The target is a colicin/pyocin immunity protein from Betaproteobacteria: MNYLTYEAYLDEVTTLLTELYDLDDDAAIKLVMDAQEAEYFSPHDDHEEMRTLERAKEDAVALYQAKQNRNQTQHKQQLRVKGKKRT

Our starting binder is a nanobody, numbered sequentially along its chain: QVQLQESGGGLVQPGGSLRLSCSASGSISSSSRMGWYRQALGKQRELVANINVLGAAKYIDSVKGRFTISRDNAKNMVYLQMNSLKPEDTAVYFCNARRYSFGDDPGVIDYWGQGTQVTVSS

Here is the predicted structure of the unmutated complex.
């Protein structure tokens, strides 16, 4: 067995999210499913050589960072709305 | 009906060795992260070792260098070789198969064996 199947690749990324960032199973699953819906994994589906353990770790890191960036953007937008109401 | 079945437990002296085996159905074995967990009397079940579908293994610190997990995909078997056994290794050992499911009903899919007793005593 040389490369992960597509399903096993998503499983590995999900597992790494729980191990690296202490996410619970549901949060890790949601993050991976949202990325799949955004076609993040389309190249991995098309190219079996991309489905390696090393790349799975890189994807787990990238997906978590993207999640943190979205949370920061939403937080800043909430602060701007509250500031306008108060100003 | 039975999807995972452990064997190979028993009574052994400190410093001894045992080899646990887990027979799995082919569909479970080929699609799952396989693992061994243990539960000592009065304690919570804890991971011992797991091995992914490509054969990459992970171990808890207390068993590194003494235990080896392996899988034989042709036979749908998972093994735990336990060397240099200590009294604190005494527990019921469970085989586990685990994977994530994605799509309309996402979640964790776990299968567990019935367990096999390992006792390390003088």
């Amino acid at each position: 067995m040389n490369y992960l199947t597509y399903e096993a690749y998503l499983d590995e990324v999900t597992t790494l999210l729980t191990e690296l960032y202490d996410l619970d199973d549901d949060a890790a699953i949601k993050l991976v499913m949202d990325a799949q819906e955004a076609e993040y994994f389309s190249p991995h589906d098309d190219h079996e050589e991309m489905r390696t353990l090393e790349r799975a770790k890189e994807d787990a890191v990238a997906l978590y960072q993207a999640k943190q960036n979205r949370n920061q953007t939403q937080h800043k937008q909430q602060l701007r709305v509250k500031g306008k109401k108060r100003t | 009906q039975v999807q995972l079945q452990e064997s190979g437990g028993g009574l052994v002296q400190p410093g001894g060795s045992l080899r646990l085996s887990c027979s799995a159905s082919g569909s479970i074995s080929s699609s799952s992260r396989m693992g061994w967990y243990r539960q000592a009397l009065g304690k919570q079940r804890e991971l011992v070792a797991n091995i992914n579908v490509l054969g990459a293994a992970k171990y808890i610190d207390s068993v590194k260098g003494r235990f080896t997990i392996s899988r034989d995909n042709a036979k749908n078997m998972v093994y735990l070789q336990m060397n240099s056994l200590k009294p604190e290794d005494t527990a019921v050992y469970f085989c586990n198969a685990r994977r994530y499911s994605f799509g309309d009903d996402p979640g964790v899919i776990d299968y567990w064996g019935q367990g096999t007793q390992v006792t390390v005593s003088s």

The site is mostly helical. The target's acidic D11, E12, E19 and D25 initially pair with the binder's R33, K58 and R98, while its L10, I29, V32 and M33 offer a hydrophobic patch. Every structure and outcome here is computed and would need experimental confirmation.

## Candidate 1

With Y100V and V108N in CDR3, the binder's predicted hold loosens greatly. No reliable pose emerges. Y100 had lain across the target's D11, T14, T15, D25 and I29, a span valine probably cannot cover, though losing V108 may also matter.

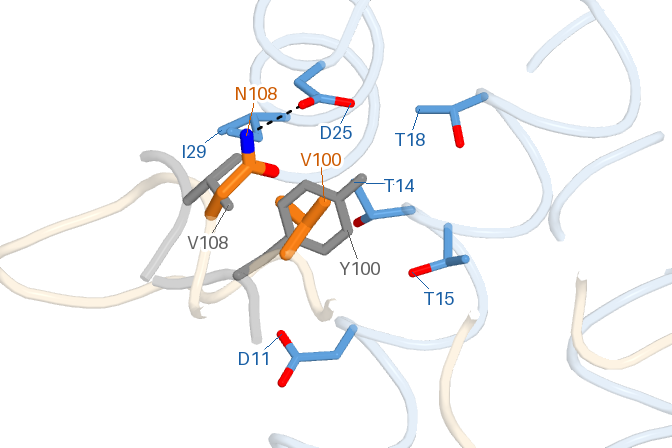
Y100V and V108N near target D11, T14, D25 and I29, with old side chains gray, new ones orange and target residues blue. Throughout, dashed lines are the polar contacts of just the one model drawn; a bond that most other predictions lack is treated as absent in the text.

## Candidate 2

For P106S in CDR3, the prediction is parity with the parent sequence. Serine rests against the target's M33 as proline does, so the ring seems dispensable.

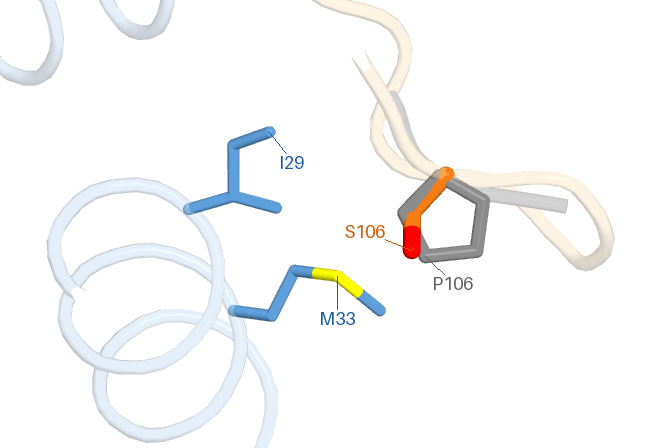
P106S beside target I29 and M33.

## Candidate 3

Modelled binding after R33F, K58T and F102Y is much weaker. The pose is uncertain, but the replacements remove the side chains that bridged to the target's D11, E12 and E19, a plausible cause.

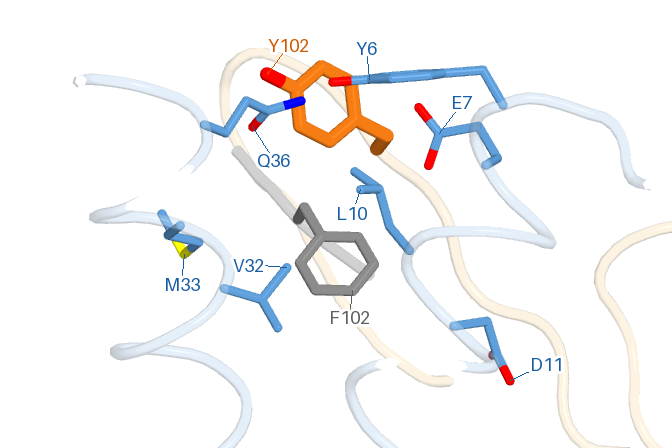
F102Y, laid onto the parent's pose, near target L10, D11 and V32.

## Candidate 4

With K58I, R99H and G107S, the predicted hold loosens. Isoleucine cannot keep the CDR2 salt bridge to the target's E19, which may explain it. The other two positions only graze the target, before and after.

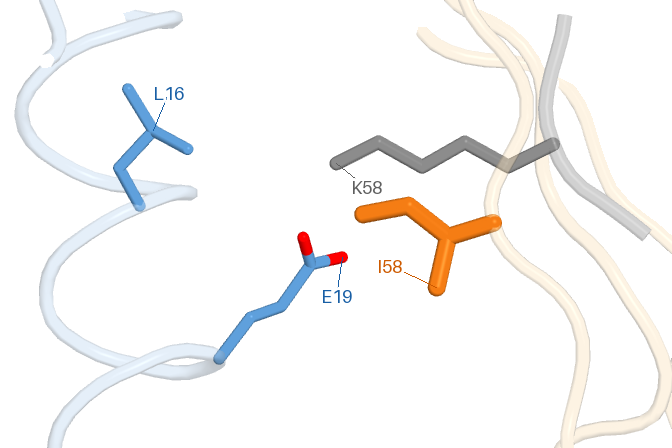
K58I beside target L16 and E19.

## Candidate 5

For N52F and S101V, we compute a large loss. Both original residues only brush the target, and no dependable pose remains, so contacts cannot tell us why.

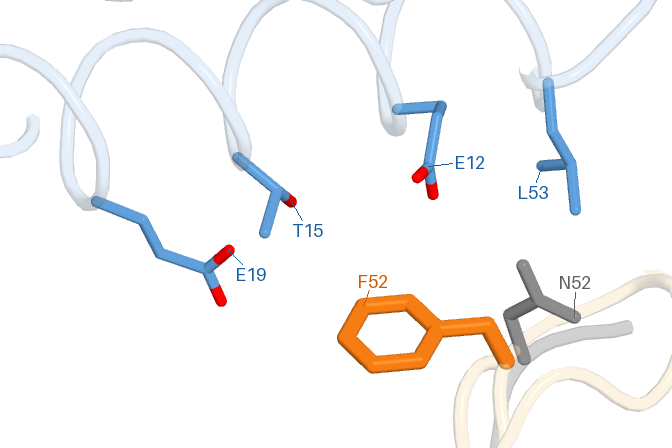
N52F, laid onto the parent's pose, near target E12, T15 and E19.

## Candidate 6

Predicted binding after S101D is about the same. This CDR3 position gives up a faint touch on the target's I29, and apparently contributes little directly.

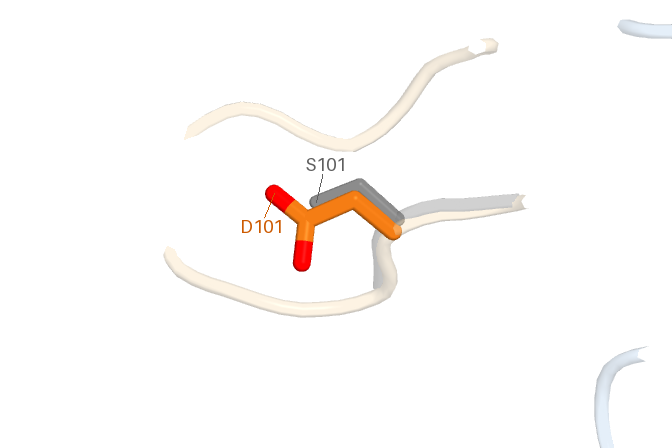
S101D, with no target residue close enough to draw.

## Candidate 7

With R33K and F102Y, the modelled hold is essentially unchanged. Lysine pairs with the target's E19 instead of D11 and E12, and the binder's R99 picks up D11. Tyrosine keeps the hydrophobic patch and adds hydrogen bonds, so gains and losses may cancel.

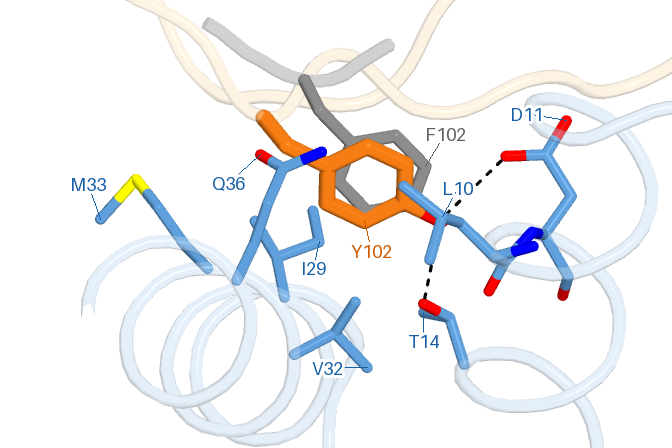
F102Y among target L10, D11, T14 and I29.

## Candidate 8

For N52D in CDR2, the prediction is a loss. A neutral amide becomes a negative charge close to the target's E12, suggesting repulsion.

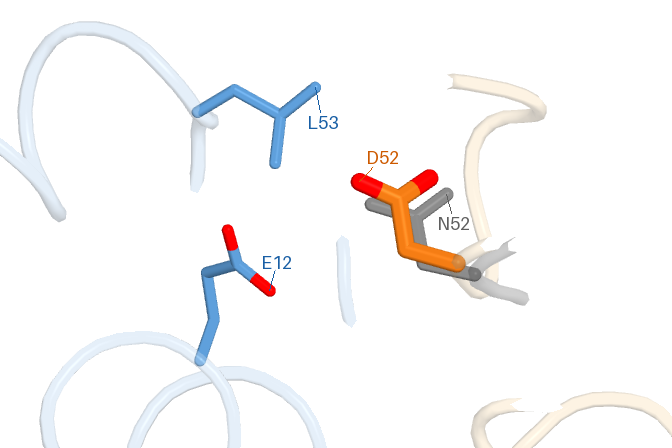
N52D near target E12 and L53.

## Candidate 9

Computed binding after R33I and G103K is far weaker. No pose is trustworthy. Isoleucine cannot reproduce arginine's salt bridges to the target's D11 and E12, although the lysine added to CDR3 may share the blame.

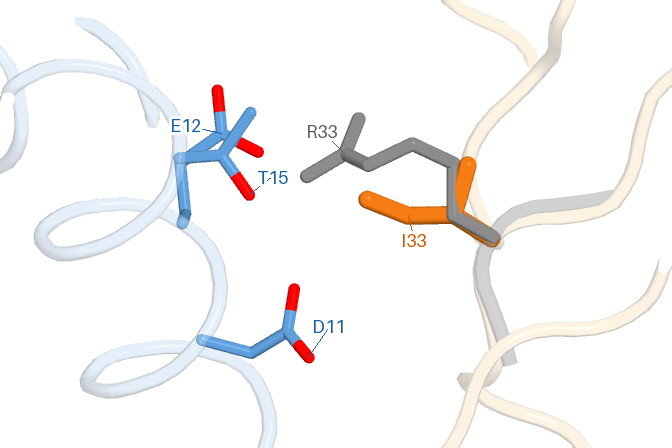
R33I, laid onto the parent's pose, near target D11, E12 and T15.

## Candidate 10

With S31Y, V53L and Y100F, the predicted hold tightens. The longer leucine reaches the target's E12 and L53. F100 loses the hydroxyl's bond to target D25 but keeps most ring contacts and the backbone bond to D11. Y31 makes little contact, while its neighbour S32 now engages target D11 and E12. We cannot divide the credit, and all three enter the parent sequence.

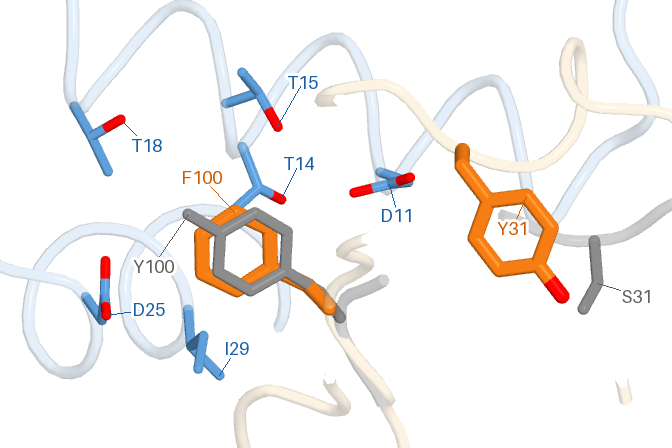
Y100F and S31Y with target D11, T14, T15, D25 and I29.

## Candidate 11

For L53V and G103S, we compute a loss. Back at valine, the binder still meets the target's E12 but no longer its L53, and binder L54 leaves target L16. Leucine's reach probably matters, though G103S is a confounder.

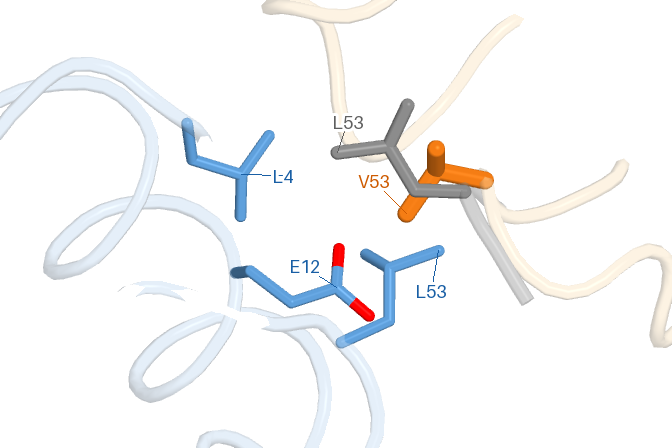
L53V near target L4, E12 and L53.

## Candidate 12

Predicted binding after L54G is stronger. This CDR2 leucine had leaned on the target's L16, L53 and K57, whereas glycine scarcely meets the surface. Lost contacts do not explain a gain; perhaps the loop settles more easily. G54 joins the parent sequence.

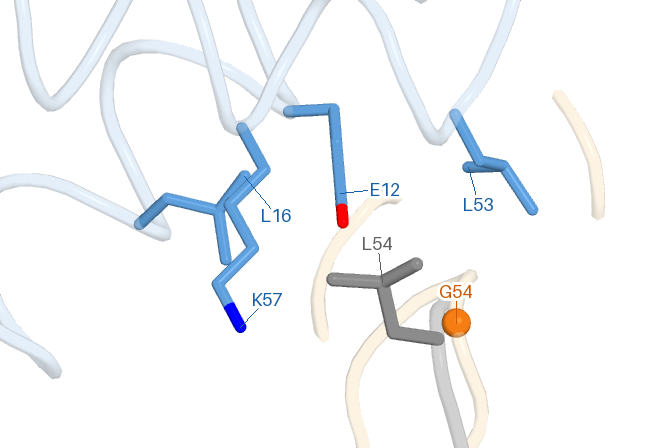
L54G near target E12, L16, L53 and K57.

## Candidate 13

With R33F alone, the modelled hold loosens. In this parent, the CDR1 arginine hydrogen-bonds to the target's T18. Phenylalanine finds no lasting contact, and binder S32 trades bonds to target D11 for E12. A long, positive side chain seems to suit this acidic surface better.

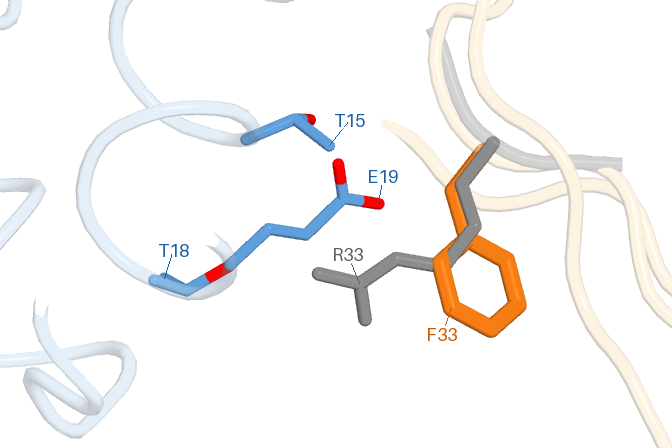
R33F near target T15, T18 and E19.

## Candidate 14

For Y31D and F102Y, the prediction is a large loss. The pose shifts, Y102 leaves the target's I29, V32 and M33, and binder S32 loses its bonds to target D11. Tyrosine was tolerated in candidate 7, so the new acid or the changed background may be responsible.

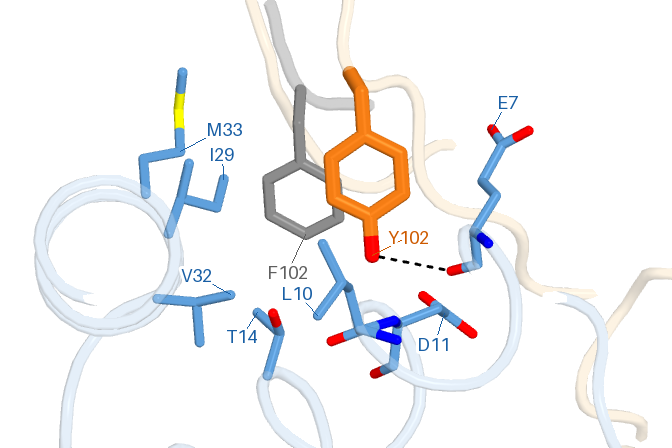
F102Y with target E7, L10, I29 and M33.

## Candidate 15

Computed binding after Y31F, N52Y and F102W is much weaker. Y52 retains a hydrogen bond to the target's E19, but W102 misses target I29, and binder S32 loses bonds to target D11 and T15. The larger rings may crowd the interface.

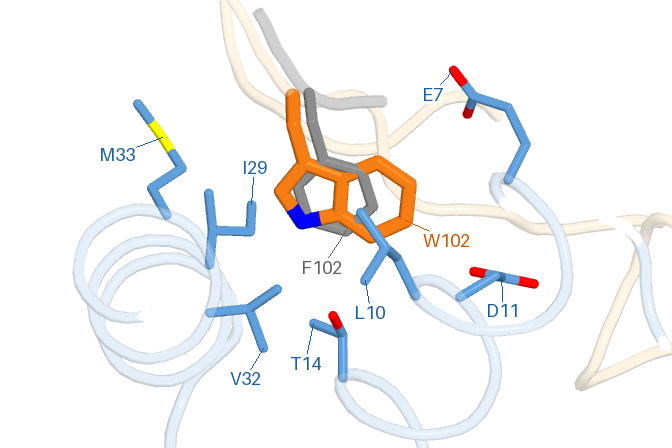
F102W among target L10, D11, I29 and V32.

## Candidate 16

With S32D, N52T and G103D, the predicted hold loosens sharply. Serine's hydrogen bonds to the target's D11 and T15 give way to an acid facing D11. The pose moves, and binder F100 loses its backbone bond there. Repulsion is a likely contributor, while T52 still bonds to target E19.

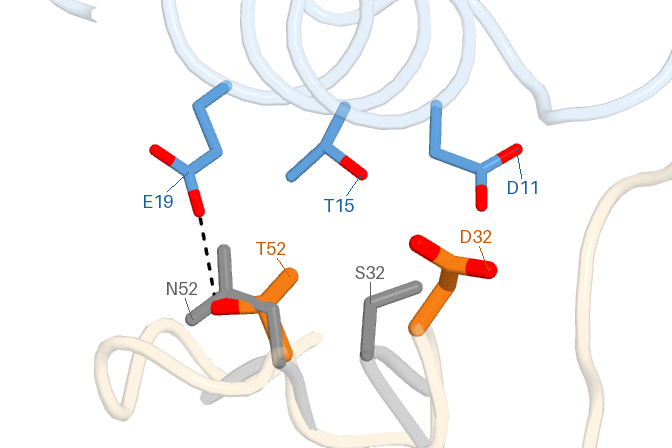
S32D and N52T near target D11, T15 and E19, with the old binder laid onto the new pose.

## Candidate 17

For N52T and F102I, we compute a gain. Isoleucine covers less than phenylalanine, concentrating on the target's hydrophobic L10, I29 and V32. Threonine gives up the bond to target E19, while binder S32 and the G54 backbone gain bonds to target E12. Compact side chains may let the loops seat better. Neither replacement is isolated, and both are kept.

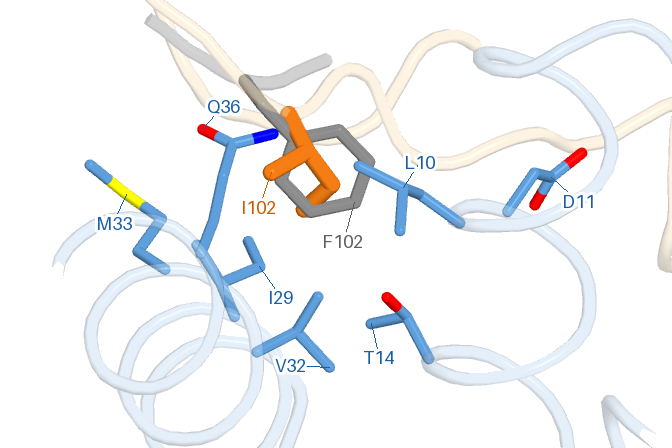
F102I against target L10, I29 and V32.

## Candidate 18

Predicted binding after K58Y and F100H is weaker. Histidine adds hydrogen bonds to the target's D11, T15 and D25, but tyrosine forfeits salt bridges to its E19 and D22. The new bonds apparently do not make up for the lost charge or the more polar ring.

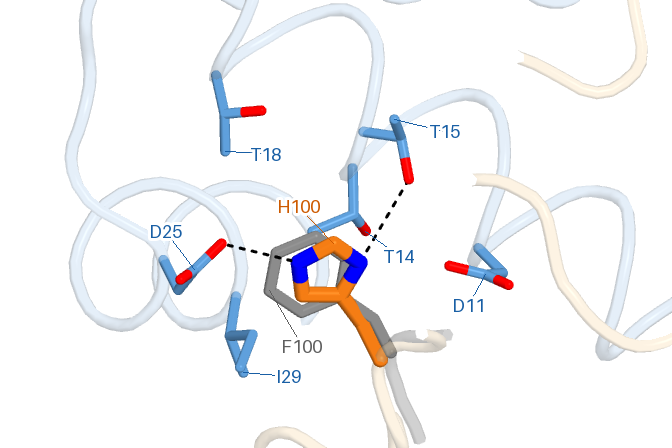
F100H among target D11, T14, T15 and D25.

## What the target wants

The best design is candidate 17, which carries S31Y, N52T, V53L, L54G, Y100F and F102I and is predicted to bind far better than the start: QVQLQESGGGLVQPGGSLRLSCSASGSISSYSRMGWYRQALGKQRELVANITLGGAAKYIDSVKGRFTISRDNAKNMVYLQMNSLKPEDTAVYFCNARRFSIGDDPGVIDYWGQGTQVTVSS

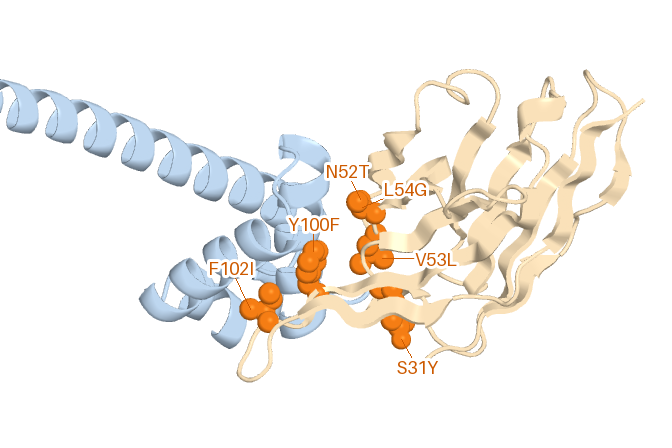
The final complex, target pale blue and binder pale orange, with side chains that differ from the start as orange spheres.

The predictions favor positive charges facing the target's acids: binder R33 at E19, K58 at E19 and D22, and R98 at D25. They also favor a small hydrogen-bonding serine at binder position 32, against target D11, E12 and T15.

In CDR3, they favor phenylalanine at 100, lying across target T14, T15, T18, D25 and I29, and isoleucine at 102 on the hydrophobic patch. Binder P106 and V108 add contacts with target M33 and D25. In CDR2, the favored run is threonine, leucine and glycine at 52 to 54, with the backbone bonding to target E12.

They argue against acids near the target's D11 and E12, against removing the binder's charge at 33 or 58, and against large rings at 52, though much of that evidence comes from combined replacements. And as L54G and F102I suggest, a side chain that touches more of the target is not always the one favored.